The target is a tail assembly chaperone from Trueperella.

Target sequence: MAKKTNTATADVKPVVHAKTDLFTYDTDMGPIRLPYLENVPVRILEDHAEDPFPVFLAAVLEEFLDEEATKIRREMTIHEFNTMIDKWVADSGLTLGESGALAS

Starting antibody Fv, with heavy (HC) and light (LC) chains each numbered sequentially: VH: QVQLVQSGAEVKKPGASVKVSCKASGYSFLSSNIHWVRQAPGQGLEWMGRIELVLGRIKYAPRLQDRVTMTRDTSTSTVYMELSSLRSEDTAVYYCAREDGGYLYPLDEGMYWGQGTTVTVSS VL: DVVMTQSPLSLPVTLGQPASISCKSSQSLVKSKYPAELNWFQQRPGQSPRRLIYKTSNRDSGVPDRFSGSGSGTDFTLKISRVEAEDVGVYYCMQNSPKTATFGQGTRLEIK

Here is the predicted structure of the unmutated complex.
């Protein structure tokens, strides 16, 4: 009878990053830095609530990578790029189990 | 490379709940989308929902949204589907299926299915 | 909700002859910003489903080239150029979108 919201229970991470902490990924061409996933503004999640993850990711990268980091990213192989994103998500403390920042 | 191993068969009474697990092994757990699909005896496939593992975003089939809950545990590379208020018509084989959700460039375009979990609801 | 309607629901075929299965969606799969993908699945008796075709016309790895998919918008077709005994089973189309996914009812392929 009652409508169930479209939520998942996400993992609980033991580490919480300060709002200004940056994920740093070293490459042969220099570092790439971005906010940890839990520190990405909610508006980006909301703006992309119905979008595939790659579109959300592109919006995050566009907003938070400076020109030098963008040049580095554009020269990465697909393998290197995916490895960086895997690590970024794994190192982030975000818990999205309920999708509470997104419309159900 | 990617394998999905589901929990064993379950027998439940009407009104109970069942929780089926789907353990992934392989490199790209978080880049995956996991579907849950069921099949009643002699019937077709029914999509139950999908969880995007990277952000934990879920879409449920409207018919089931009041009774189904999907969760994940990244530390064990496992997803769960729980169906509550069981009825005899929920008797089915329950499958998990993985598709590559991809980052900007998916590494693997294959789709992998679990072996299925038989759930029997009888009084 | 997008409804996927298959025809025929039962398809008896003589070995070596072609088979064709239709799948129609209740709304165009290309109307949204992120169009739904149309996939085809085979389920042999007693087995888990297996994807044959993804994104309308791409064969999955290991799928024989006698299987082909085509279509656009609301109308999609799976063809088997020469049916073999191992093709017995049920075939499903599925639309897969960022919102939901939906299976057709299935088409049971049998050898006459």

All structures and binding effects here are predicted by computer, and none is measured.

## HC 54, 55 and 109

What do HC Val54→Ile, Leu55→Phe and Glu109→Asp do to the starting design?

Predicted affinity decreases. The pose shifts, and HC Phe55 keeps leucine's contacts with target Phe53, Phe56 and Leu96 but loses target Leu37, so a ring may fit this hydrophobic patch less well. HC Ile54 retains valine's partners, and HC 109 makes no steady contact either way.

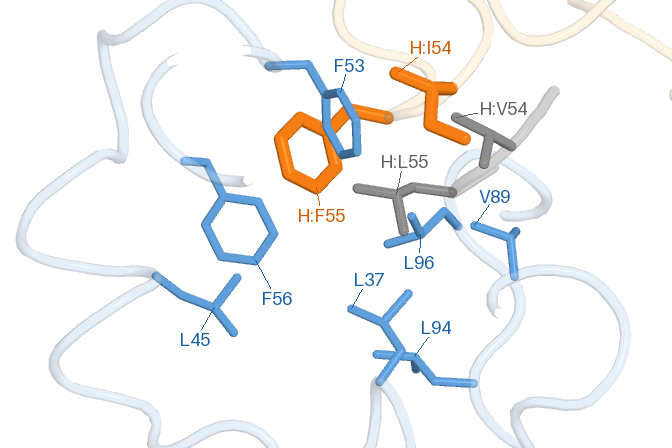
HC Leu55→Phe and Val54→Ile, old side chains gray and new ones orange, with target Leu37, Phe53 and Val89 in blue. These views use one predicted model apiece and draw its polar contacts as dashes; the discussion ignores those that don't recur across predictions.

## HC 55, 57 and 104

How do HC Leu55→Val, Arg57→Tyr and Leu104→Trp fare?

The mutant badly underperforms in silico and cannot be placed reliably. In the parent sequence, HC Arg57 hydrogen-bonds to the backbone of target His48 and Asp51, which tyrosine probably cannot reproduce. Both replaced leucines also make hydrophobic contacts.

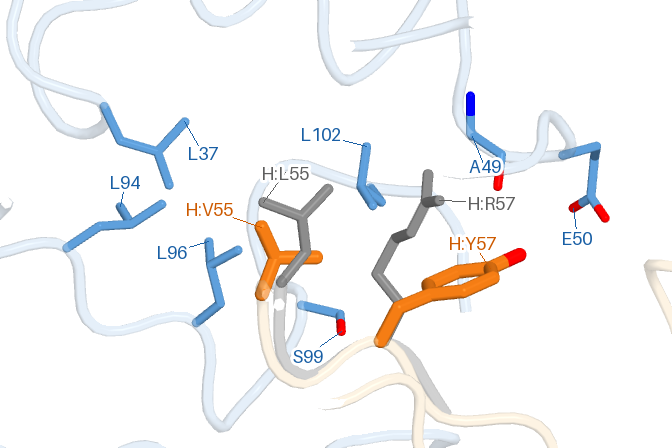
HC Arg57→Tyr and Leu55→Val overlaid on the parent's pose, with target Leu37, Glu50 and Leu96.

## HC 104 and 105, LC 33

What about HC Leu104→Asn and Tyr105→Asn with LC Lys33→Arg?

Predicted affinity is lower, and the pose is uncertain. HC Leu104 normally rests against target Pro54 and Phe81, and HC Tyr105 against target Ile78. Small, polar asparagines may cover these nonpolar surfaces poorly. LC Lys33 only grazes the target.

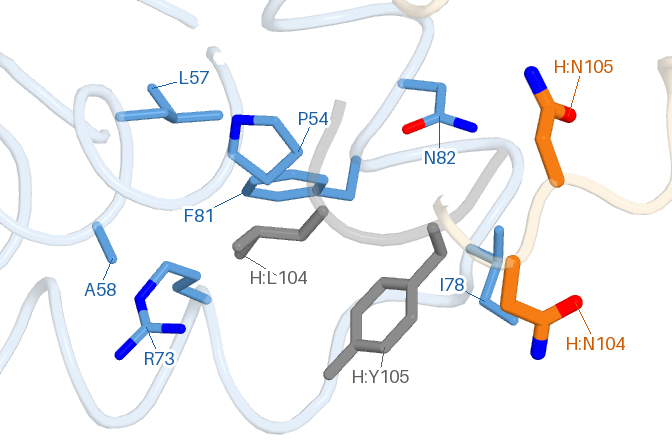
HC Leu104→Asn and Tyr105→Asn overlaid on the parent's pose, with target Pro54, Ile78 and Phe81.

## HC 55 and 107

What follows from HC Leu55→Ile and Leu107→Phe?

By the model, binding is much less likely, and no dependable pose emerges. Both mutations stay hydrophobic, suggesting that shape matters: isoleucine branches nearer the backbone, and phenylalanine adds bulk where HC Leu107 meets target Ile78 and His79.

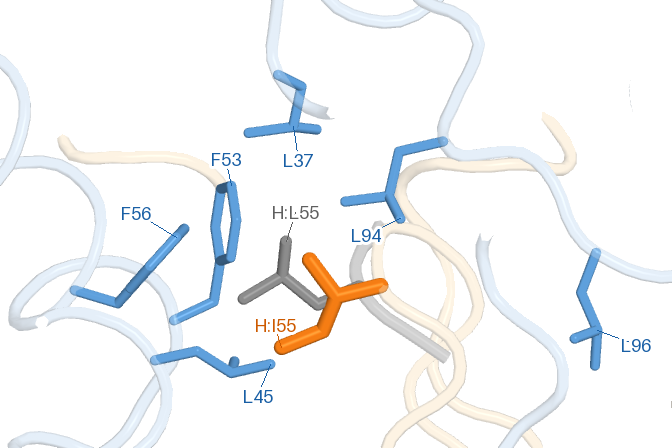
HC Leu55→Ile with target Leu37, Phe53 and Phe56.

## HC 55 and 105

And if HC Leu55→Ile is paired with HC Tyr105→Gln?

This mutant is far inferior by the score, with its placement unresolved. HC Tyr105 bonds to target Asn82 through its own backbone, which glutamine could also do. Lost ring packing on target Ile78, or the altered branching at HC 55, seems a likelier cause.

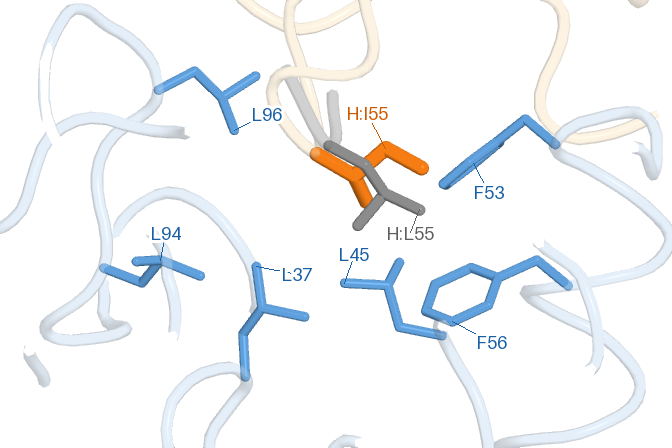
HC Leu55→Ile among target Leu37, Leu45, Phe53 and Leu96.

## HC 55, 56 and 105

How does a mutant with HC Leu55→Phe, Gly56→Asn and Tyr105→Phe compare?

It underperforms the parent sequence in silico. It enlarges HC 55, adds a side chain near target Leu96 and Ser99, and removes the hydroxyl at HC 105. Without a trustworthy pose, these effects cannot be traced.

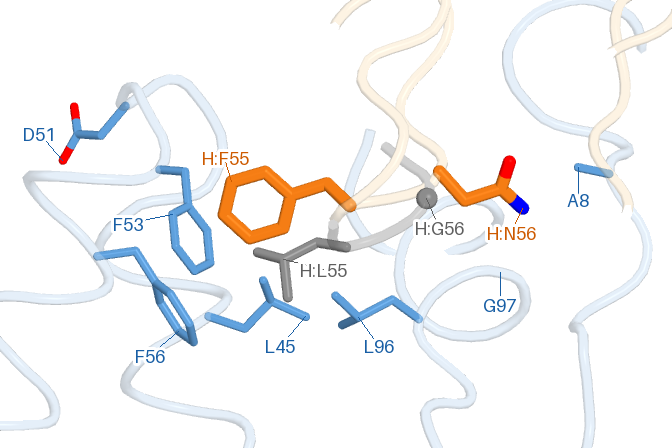
HC Leu55→Phe and Gly56→Asn with target Phe53, Phe56 and Leu96.

## HC 57 and 101

What is the effect of HC Arg57→Ser and Gly101→Tyr?

Predicted affinity decreases, and the model settles on no clear arrangement. Serine is probably too short to reach the target backbone as arginine does, while tyrosine needs room where glycine just brushes target Pro54. The starting design remains the parent sequence.

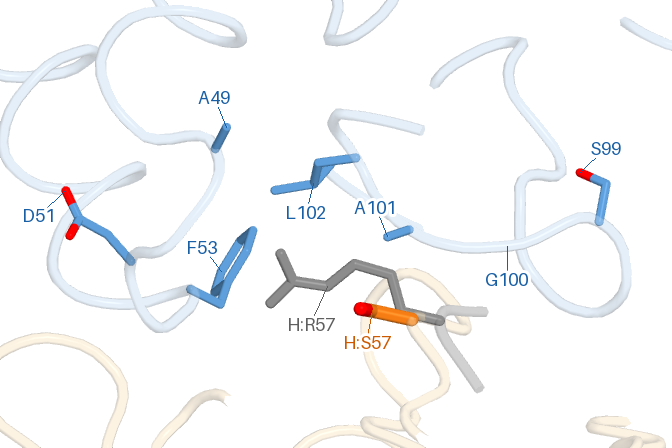
HC Arg57→Ser with target Ala49, Asp51 and Phe53.

## HC 56, 101 and 104

What happens with HC Gly56→Asn, Gly101→Ile and Leu104→Tyr?

Predicted affinity increases, and this mutant becomes the parent sequence. The glycines hardly reached the target; in a shifted pose, HC Asn56 meets target Leu102 and HC Ile101 meets target Phe53. HC Tyr104 keeps target Phe81 but loses Pro54. The added packing may explain the gain, though no mutation is isolated.

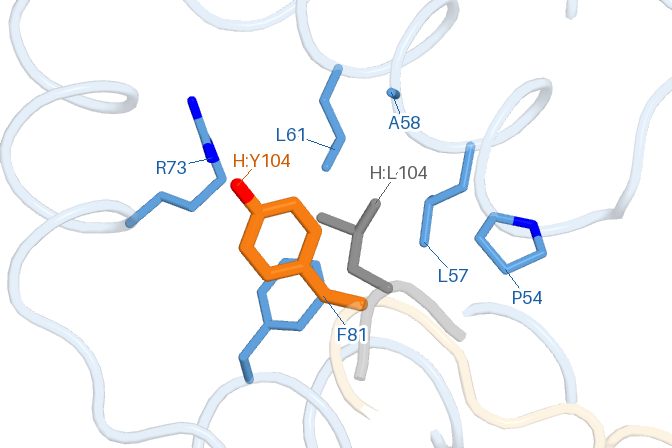
HC Leu104→Tyr with target Pro54, Leu57 and Phe81.

## HC 103 and 105

How does this parent respond to HC Tyr103→Phe and Tyr105→Ser?

The mutant is inferior by the score. Lacking a hydroxyl, HC Phe103 loses the hydrogen bond to target Asp86 and moves to target Pro54, Leu57 and Phe81. HC Ser105 gives up target Ile78, although HC Tyr104 now touches it, and HC Leu55 loses target Leu37.

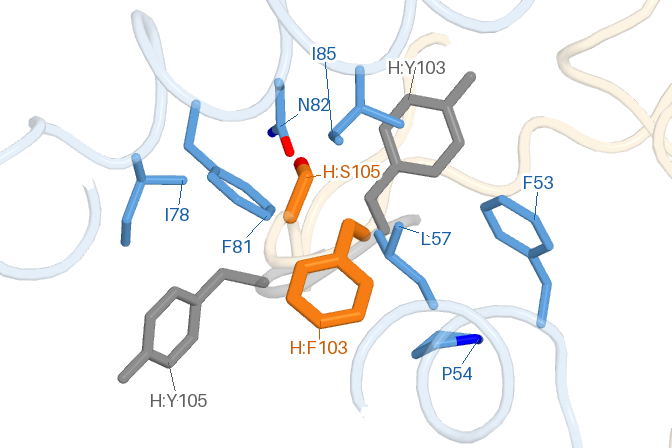
HC Tyr103→Phe and Tyr105→Ser with target Pro54, Ile78, Phe81 and Asn82.

## HC 102, LC 98

What do HC Gly102→Leu and LC Pro98→His change?

The pair outperforms the parent sequence in silico and is carried forward. Two marginal positions engage, which plausibly helps: HC Leu102 lies against target Phe53 and Ile85, while LC His98 covers target Glu50, Asp51 and Pro52 and hydrogen-bonds to the Glu50 backbone. As the pose shifts, HC Leu55 gains target Leu45 and HC Tyr103 leaves target Phe53.

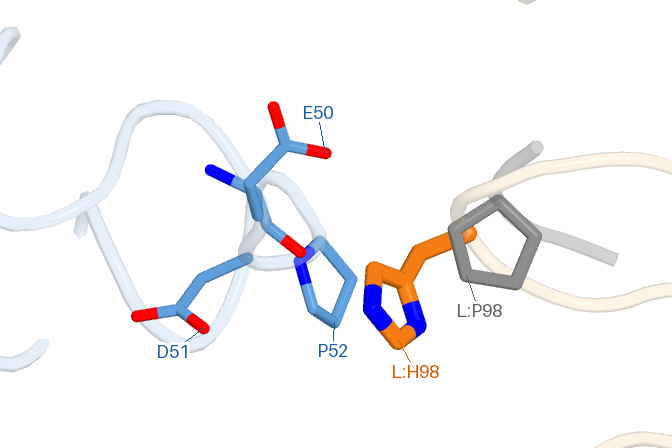
LC Pro98→His with target Glu50, Asp51 and Pro52.

## HC 31, 102 and 103

Where do HC Ser31→Asn, Leu102→Ile and Tyr103→Gly lead?

The model makes this mutant less likely to bind. HC Asn31 keeps serine's hydrogen bond to target Asp86, and HC 103 makes little contact before or after. However, HC Ile102 loses target Ile85, and LC His98 loses packing against target Glu50 and Asp51. New contacts elsewhere apparently do not compensate.

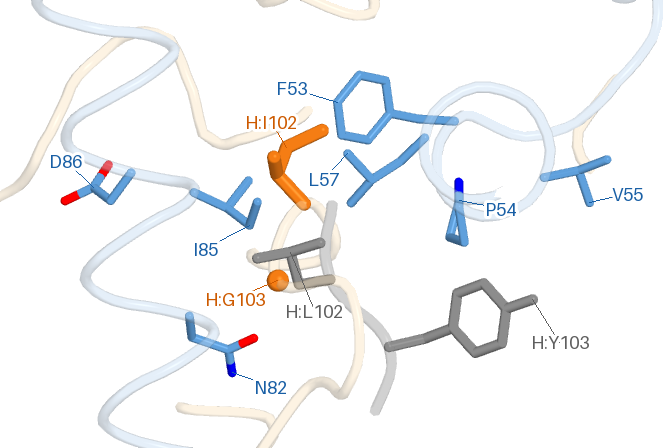
HC Leu102→Ile and Tyr103→Gly with target Phe53, Asn82 and Ile85.

## HC 30, 55 and 101

What comes of HC Leu30→Val, Leu55→Ile and Ile101→Thr?

Predicted affinity is much lower, with no reliable structure to inspect. Valine shortens the side chain facing target Val89, threonine brings polarity beside target Phe53, and isoleucine reshapes HC 55. Any of these could disturb hydrophobic packing.

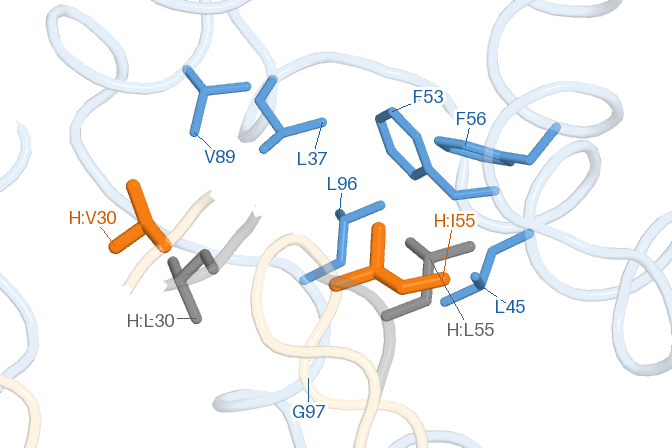
HC Leu55→Ile and Leu30→Val with target Leu37, Phe53 and Val89.

## HC 52 and 105

How do HC Glu52→Val and Tyr105→Gln perform together?

They underperform by a wide margin in silico, leaving the pose in doubt. Glutamine removes the ring that lies on target Ile78. HC Glu52 only skims target Phe53, so its contacts reveal little about its share of the loss.

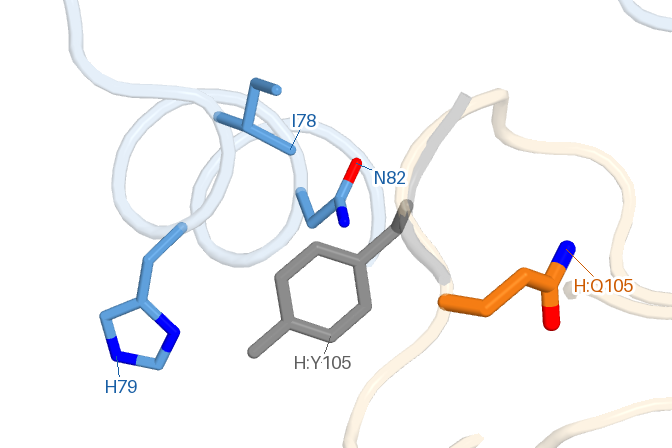
HC Tyr105→Gln with target Ile78, His79 and Asn82.

## HC 30 and 52

What if HC Leu30→Val and Glu52→Asp each trim one carbon?

Predicted affinity decreases sharply. Both residues keep their target partners, so their own contacts do not explain it. The cost may be indirect: the pose shifts, and LC His98 loses its hydrogen bond to target Glu50 and its packing on Glu50 and Asp51.

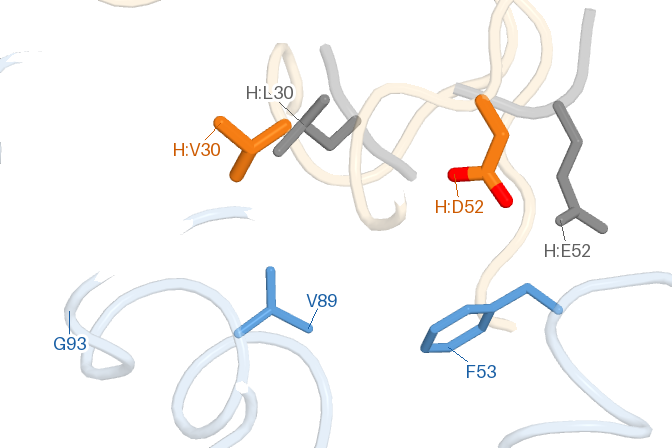
HC Leu30→Val and Glu52→Asp with target Phe53, Val89 and Gly93.

## HC 101 and 103, LC 98

What results from HC Ile101→Gly and Tyr103→His with LC His98→Phe?

The mutant is superior by the score, and all three mutations are kept. Where tyrosine had little contact, HC His103 touches target Asn82 and hydrogen-bonds to target Asp86. LC Phe98 loses histidine's hydrogen bond but covers the same loop. HC Gly101 gives up packing on target Phe53, whose backbone now bonds to HC Glu52. The new polar contacts may outweigh the losses.

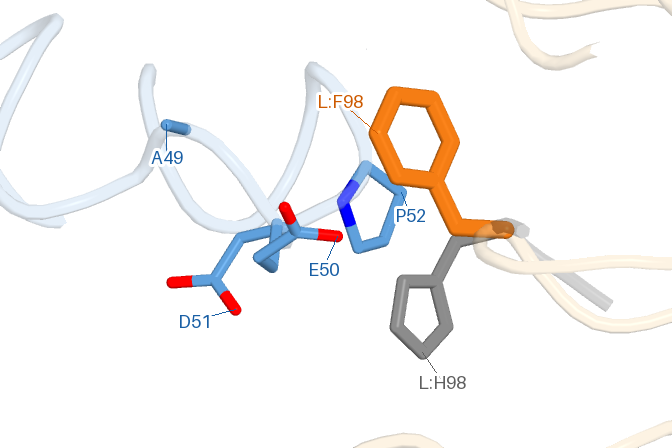
LC His98→Phe with target Glu50, Asp51 and Pro52.

## The resulting design

Which design ranks highest?

This last mutant does, with far higher predicted affinity than the start. It differs by HC Gly56→Asn, Gly102→Leu, Tyr103→His and Leu104→Tyr, and LC Pro98→Phe.

Its sequence: VH: QVQLVQSGAEVKKPGASVKVSCKASGYSFLSSNIHWVRQAPGQGLEWMGRIELVLNRIKYAPRLQDRVTMTRDTSTSTVYMELSSLRSEDTAVYYCAREDGLHYYPLDEGMYWGQGTTVTVSS VL: DVVMTQSPLSLPVTLGQPASISCKSSQSLVKSKYPAELNWFQQRPGQSPRRLIYKTSNRDSGVPDRFSGSGSGTDFTLKISRVEAEDVGVYYCMQNSFKTATFGQGTRLEIK

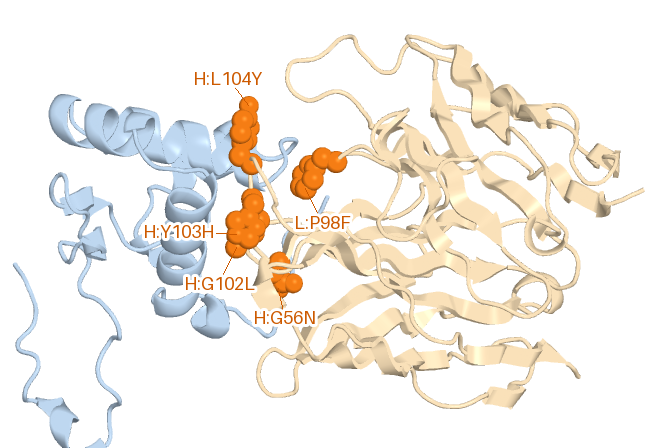
The final complex, target pale blue and binder pale orange, with side chains that differ from the start as orange spheres.

What does this target want from a binder?

The predictions favor hydrophobic side chains around target Phe53 and Val89, supplied by HC Leu30, Val54, Leu55 and Leu102. Along the target helix from Ile78 to Asp86, they favor HC Tyr105 and Leu107 for packing, with a hydrogen-bond donor at HC 103. The acidic target loop at Glu50 to Pro52 suits a ring at LC 98, backbone hydrogen bonding from HC Arg57 and a salt bridge from HC Lys59.

Because mutations come in groups, these preferences are inferences. Still, every mutant that replaces HC Leu30, Glu52, Leu55, Arg57 or Tyr105 underperforms in silico. The predictions particularly discourage isoleucine or valine at HC 55, which accompany a large loss each time.